Editing an antibody Fv against a DUF3168 protein

The target is a DUF3168 domain-containing protein from Bacillaceae, and the sequence used here may be just one domain of it. The site combines a helical surface rich in charged and polar side chains with neighbouring loops that carry aromatic and acidic ones.

Target sequence: MTKLYDAQQAVFRCLKADNELRNSVTGVYDYVPDSTEFPYIVLGRVYSTPAPKTKTSEGETIEVTLDVWSTYKGKKETSDIVNLIKSALLSEEFEIDEADVIDQEIKSIEILEEDNELFHGTVVFEIILDME

Starting Fv: VH: DVQLQESGPSLVKPSQTLSLTCSVTGDSSTIGFLSWIRKFPGNRLEYMGYVNPSGGKYYNPSLKSRISITRDTSKNQYYLDLNSVTTEDTATYYCANRMLTYWGQGTLVTVSA VL: DIVLTQSPATLSVTPGNSVSLSCRASQSVEEDLHWYQQKSHESPRLLIKYTDFLESGIPSRFRGRGRGTRFRLSINSVETEDFGMYFCQQDYGQPLTFGGGTKLEIK

Binder residues take the prefix H: or L: for the heavy or light chain, target residues have none, and numbering runs sequentially along each chain. Every structure and every statement about binding here comes from computation, not experiment.

At the start, the heavy chain gathers around the target's N23 and the loop that follows it, with CDR-H2 reaching E37 and E77. The light chain faces the helical stretch containing R13, K16, A17 and N19.

The first mutant combines H:S29G with L:Y92F and gives a large predicted loss. H:S29 has no persistent contact with the target, while L:Y92 rests against P33. The mutant cannot be placed on the target with confidence, so there are no new contacts to read. Glycine may loosen CDR-H1, or the tyrosine hydroxyl may matter, but the effects cannot be separated.

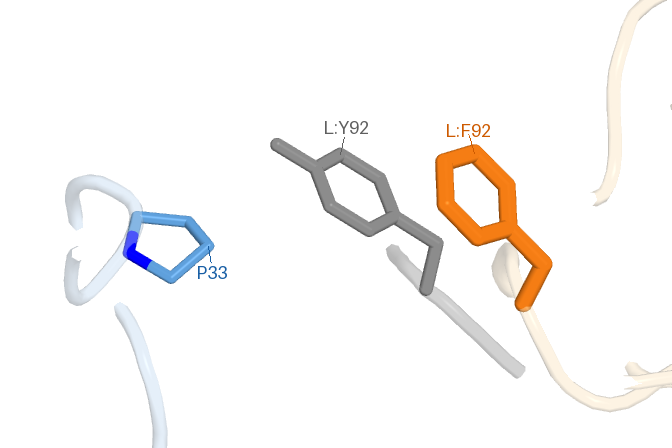
L:Y92F beside P33, with the old side chain in gray, the new one in orange and target residues in blue. Throughout, dashed lines are the polar contacts of just the one model drawn; some don't hold up in repeat predictions, and the text doesn't count them.

Pairing L:E31G with L:D32G is also expected to reduce affinity sharply. Both CDR-L1 carboxylates form salt bridges with K16, and L:E31 lies against that lysine as well. Glycines remove the charge and make the loop more flexible, and again no reliable pose emerges.

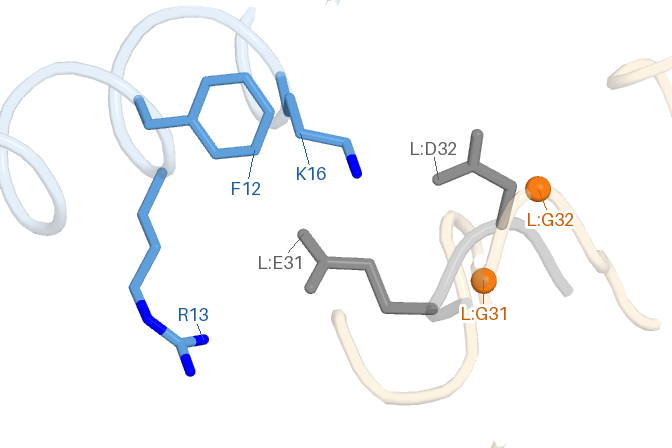
L:E31G and L:D32G, with the target's F12, R13 and K16.

L:D32G alone is predicted to bind much worse too, with no dependable placement. This edit is therefore enough for a large loss even with L:E31 present. I infer that the aspartate's salt bridge to K16 matters, although glycine could also disturb the loop. The starting Fv remains the best design so far.

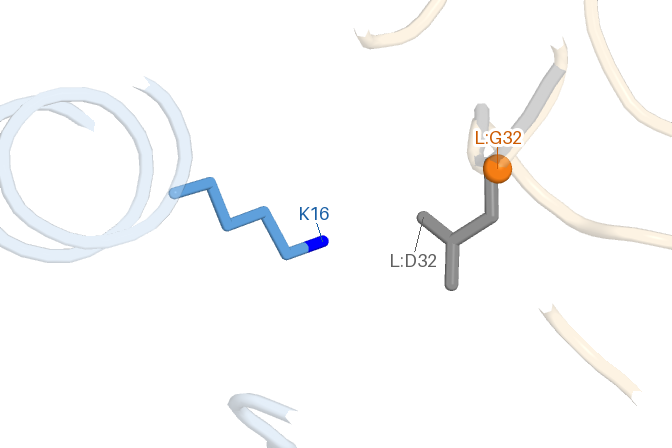
L:D32G and the target's K16.

H:S54Y, in CDR-H2, brings a large predicted gain. The serine touches Y72 and E77 and hydrogen bonds to E77. Tyrosine keeps contact with both, extends along K76 and hydrogen bonds to D80 instead. Its ring probably covers surface that serine cannot reach, while still presenting a hydroxyl to an acidic partner. The edit is carried forward into the best design so far.

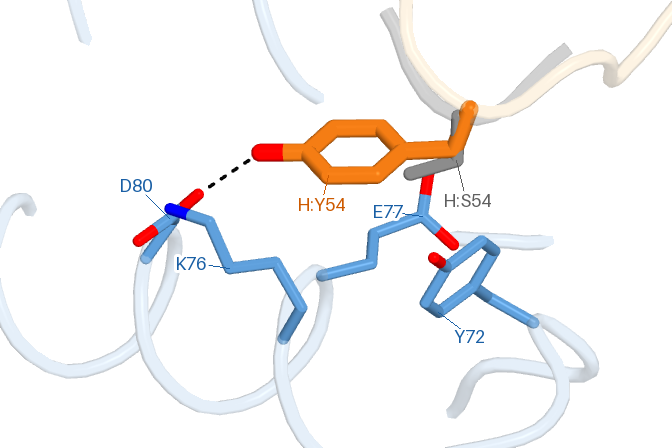
H:S54Y among Y72, K76, E77 and D80 of the target.

With H:T30K in CDR-H1, predicted binding is essentially unchanged. Threonine and lysine both hydrogen bond to N23 through their backbone, and the longer side chain finds no partner, which would explain the indifference. Threonine stays.

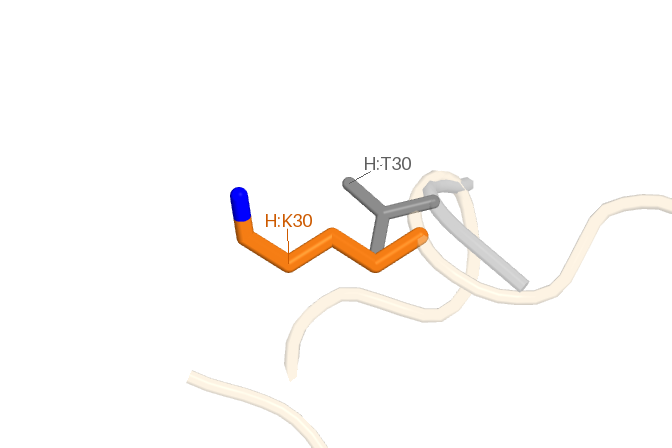
H:T30K, with no target residue near enough to be drawn.

The combination of H:Y58D and H:N97D is computed to be unfavorable. H:Y58 lies against E37, so aspartate there puts like charges side by side. H:D97 retains the asparagine's hydrogen bond to N23 and fits against that residue. Elsewhere, the H:R98 backbone gains a bond to N23 and L:K49 loses its close fit with A17. Repulsion from E37 is the likeliest cause, though neither edit is tested alone.

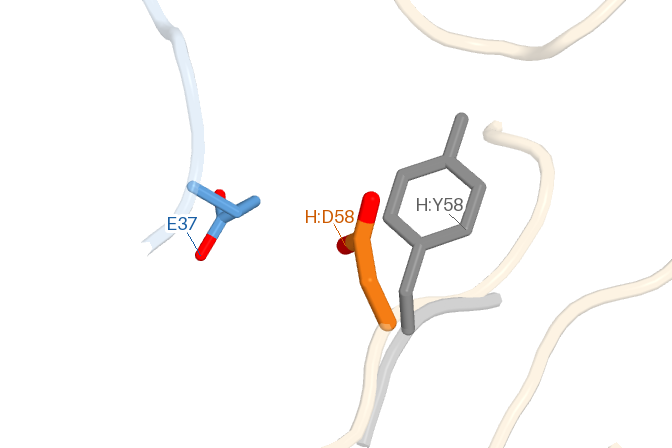
H:Y58D next to the target's E37.

H:M99A together with L:L96F is expected to enhance affinity. In CDR-H3, the methionine lies against R22 and N23 and bonds to N23 through its backbone. Alanine still touches R22, and its backbone now bonds to both residues, while H:R98 gains a hydrogen bond to the R22 backbone. In CDR-L3, the leucine has no lasting target contact and the phenylalanine only grazes T26. L:Y50 shifts from R22 toward R13, and L:E31 gives up its salt bridge to K16.

A smaller residue at H:99 may let the loop settle closer, but the phenylalanine could also be reshaping the binder, so the credit belongs to the pair. Both edits join H:S54Y in the best design so far.

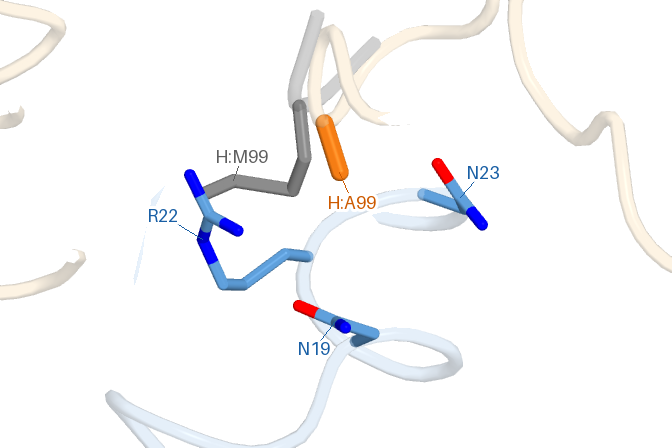
H:M99A with N19, R22 and N23 of the target.

L:Q94L makes no appreciable difference to predicted affinity and is not kept. Glutamine and leucine both rest against E37, suggesting that this CDR-L3 contact does not depend on the amide.

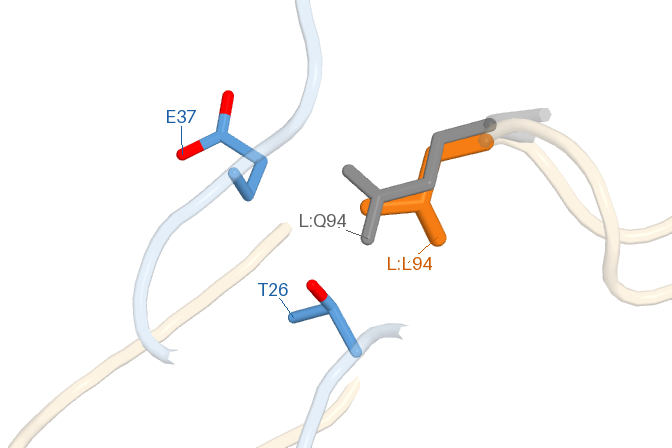
L:Q94L near the target's T26 and E37.

The mutant carrying H:A99T and L:D52T is predicted to bind worse. H:T99 adds contact and a hydrogen bond with N23, but its backbone no longer bonds to R22, and H:R98 loses its bond to the R22 backbone. In CDR-L2, a salt bridge to R13 gives way to a glancing touch. L:K49 also ends up against the like-charged R22, and L:E55 loses its bond to N19. Crowding by the branched threonine at H:99 and the missing charge at L:52 are both plausible causes.

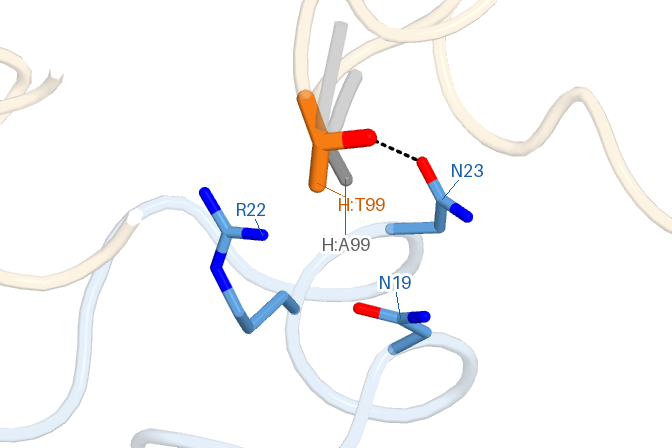
H:A99T with the target's N19, R22 and N23.

H:F33Y adds only a hydroxyl, yet it gives a predicted loss. This CDR-H1 phenylalanine nestles among N23, S24, V25, T26 and P39, with a main-chain hydrogen bond to N23. Tyrosine keeps only the contacts with N23 and S24, and the bond disappears. The niche seems to have no room or partner for a polar tip on the ring.

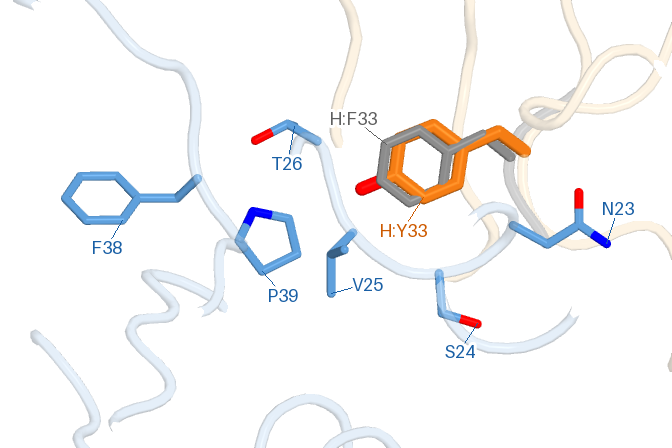
H:F33Y beside N23, S24, V25, T26, F38 and P39 of the target.

Introducing H:G32P and H:T101N is computed to be about neutral. Proline lies against N23 and S24, where glycine only brushes N23. H:101 stays peripheral, skimming N19 and R22 as threonine and just N19 as asparagine. H:F33 loses its main-chain bond to N23, and H:R98 trades its bond to the R22 backbone for one from its own backbone to N23. The gains and losses may cancel, and neither edit is kept.

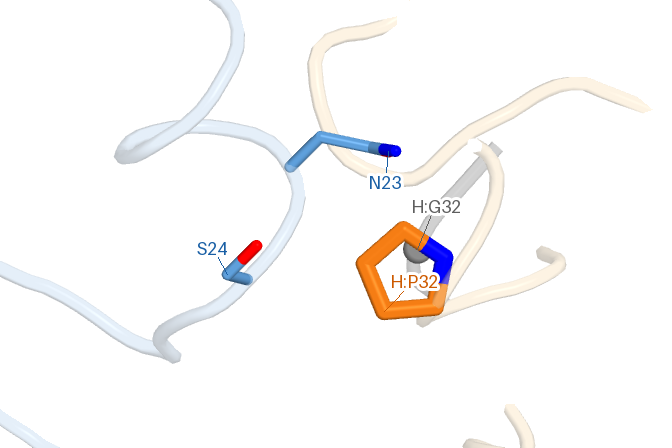
H:G32P with the target's N23 and S24.

H:R98Y is expected to reduce affinity. The CDR-H3 arginine lies against N23 and hydrogen bonds to the backbone of R22, V25 and T26. Tyrosine touches N23 and T26 and bonds to N23 through its main chain, but of the arginine's backbone partners it keeps only T26. L:D91 gains a salt bridge to R22, while H:Y58 loses E37 and L:Y92 loses its contact and backbone bond with Y29. A lone hydroxyl apparently cannot replace a guanidinium group, which can donate to several carbonyls at once.

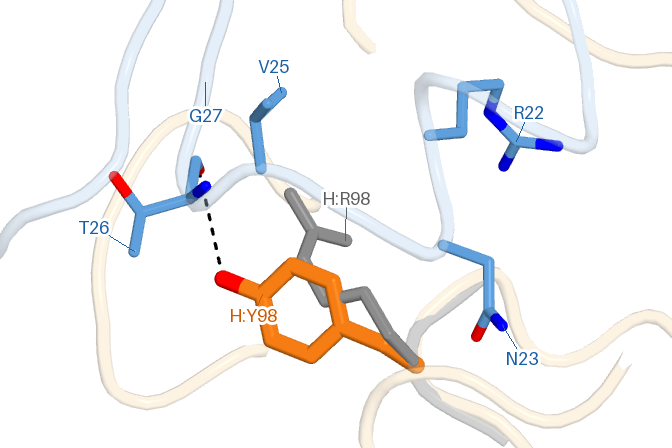
H:R98Y with R22, N23, V25, T26 and G27 of the target.

For H:A99Y, the predicted loss is large. Tyrosine still touches R22 and keeps the backbone bond to N23, but the bond to R22 goes. H:R98 gains contact with T26 while losing the R22 backbone, H:T30 loses its bond to N23, and L:K49 again sits against R22. Much of this echoes the threonine mutant, and here a single edit is responsible. Bulk at H:99 probably pushes the surrounding contacts out of register.

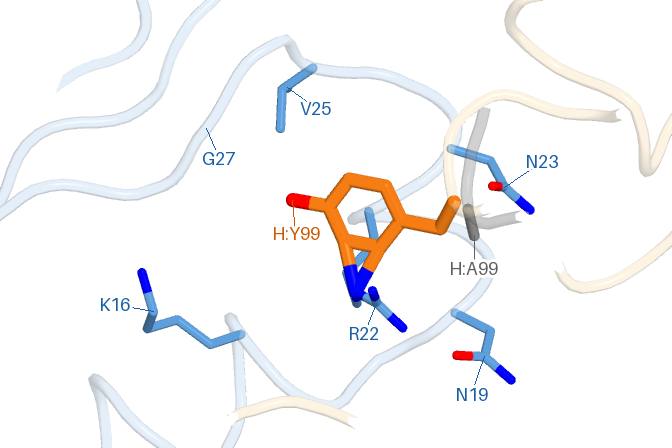
H:A99Y amid the target's K16, N19, R22, N23, V25 and G27.

H:Y50F, in CDR-H2, leaves predicted binding about where it was. Tyrosine makes only faint contact with T26, E37 and F38. Phenylalanine sits more firmly on T26, and L:Q94 picks up a hydrogen bond to the E37 backbone, but these additions bring no clear benefit and the tyrosine is retained.

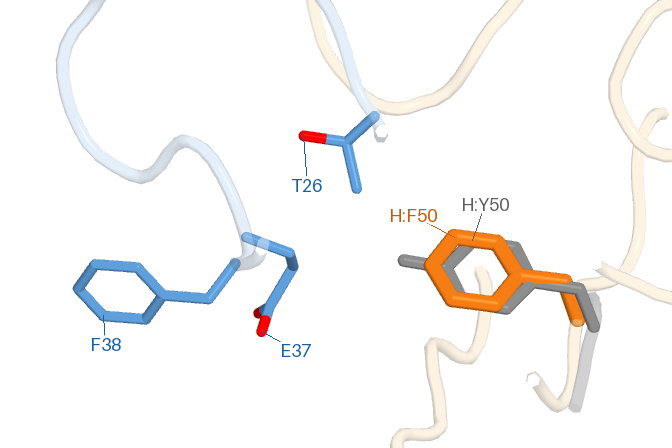
H:Y50F near T26, E37 and F38 of the target.

H:Y58F is likewise computed to be neutral and is not adopted. Either ring lies against E37, so the hydroxyl appears dispensable. That fits the idea that the earlier aspartate suffers from its charge or from the absence of a ring.

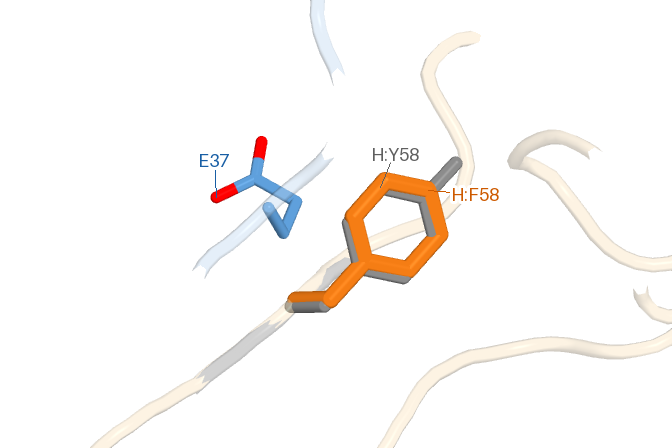
H:Y58F against the target's E37.

Combining H:R98E with L:F53S is predicted to bind far worse. Glutamate stays against N23 and bonds to it through the main chain, but a carboxylate cannot donate to carbonyls, and the bonds to the R22, V25 and T26 backbone all vanish. In CDR-L2, phenylalanine covers R13 and A17, whereas serine scarcely reaches A17. L:D91 gains a salt bridge to R22, and L:Y92 no longer rests on Y29. The tyrosine result at H:98 makes loss of the arginine a likely contributor, but the serine may share the blame.

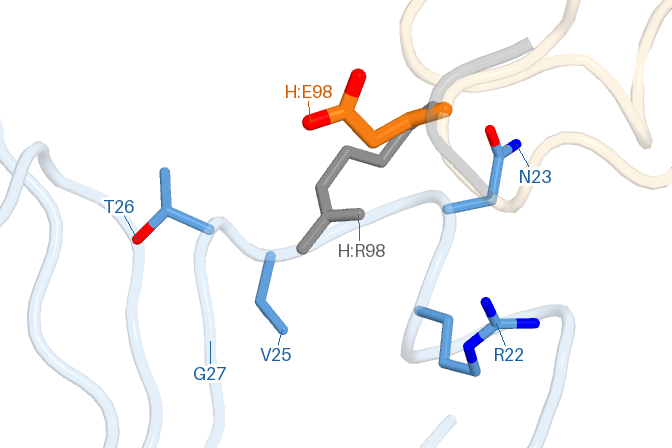
H:R98E with the target's R22, N23, V25, T26 and G27.

L:F53I produces no clear predicted change. Isoleucine keeps the contact with R13 but not A17, and L:E31 loses the salt bridge it has by now formed with R13. A sizeable nonpolar side chain seems sufficient here, aromatic or not. Phenylalanine stays.

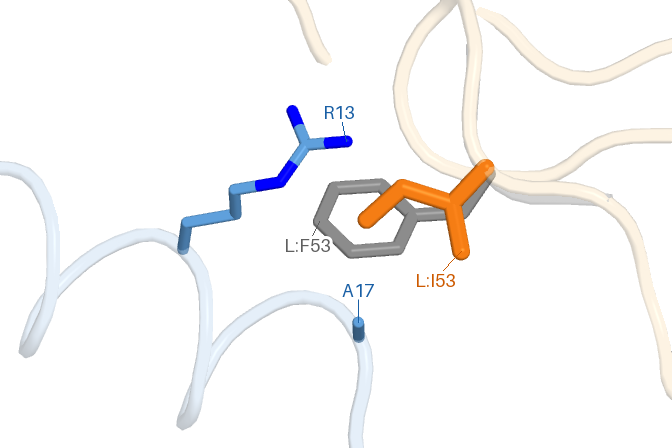
L:F53I beside R13 and A17 of the target.

The best design overall carries H:S54Y, H:M99A and L:L96F. It is predicted to bind far better than the starting Fv, and its interface is modelled with confidence.

Final Fv: VH: DVQLQESGPSLVKPSQTLSLTCSVTGDSSTIGFLSWIRKFPGNRLEYMGYVNPYGGKYYNPSLKSRISITRDTSKNQYYLDLNSVTTEDTATYYCANRALTYWGQGTLVTVSA VL: DIVLTQSPATLSVTPGNSVSLSCRASQSVEEDLHWYQQKSHESPRLLIKYTDFLESGIPSRFRGRGRGTRFRLSINSVETEDFGMYFCQQDYGQPFTFGGGTKLEIK

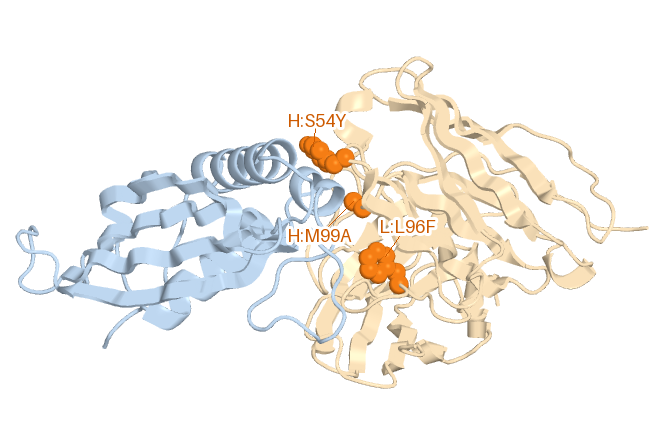
The whole final complex, with the target in pale blue, the binder in pale orange and side chains that differ from the start as orange spheres.

The predictions favor a binder that fits closely around the target's R22 to T26 segment. That means phenylalanine at H:33, arginine at H:98 to bond with the target backbone, and a small residue at H:99, with alanine accompanied by L:F96 in the best design. Tyrosine is disfavored at all of these heavy-chain positions. It is favored at H:54, however, where it spans Y72, K76 and E77 and reaches D80, giving the clearest predicted gain from a single edit.

Along the basic helix, the predictions favor keeping L:D32 opposite K16 and, less certainly, L:D52 opposite R13, with a substantial nonpolar residue at L:53. Beside E37, either tested ring serves at H:58, while H:30, H:50 and L:94 tolerate the substitutions tried. The changes to avoid are glycine at L:32, bulk at H:99, loss of the H:98 guanidinium and, on the evidence of paired edits, an acid facing E37 or H:S29G together with L:Y92F.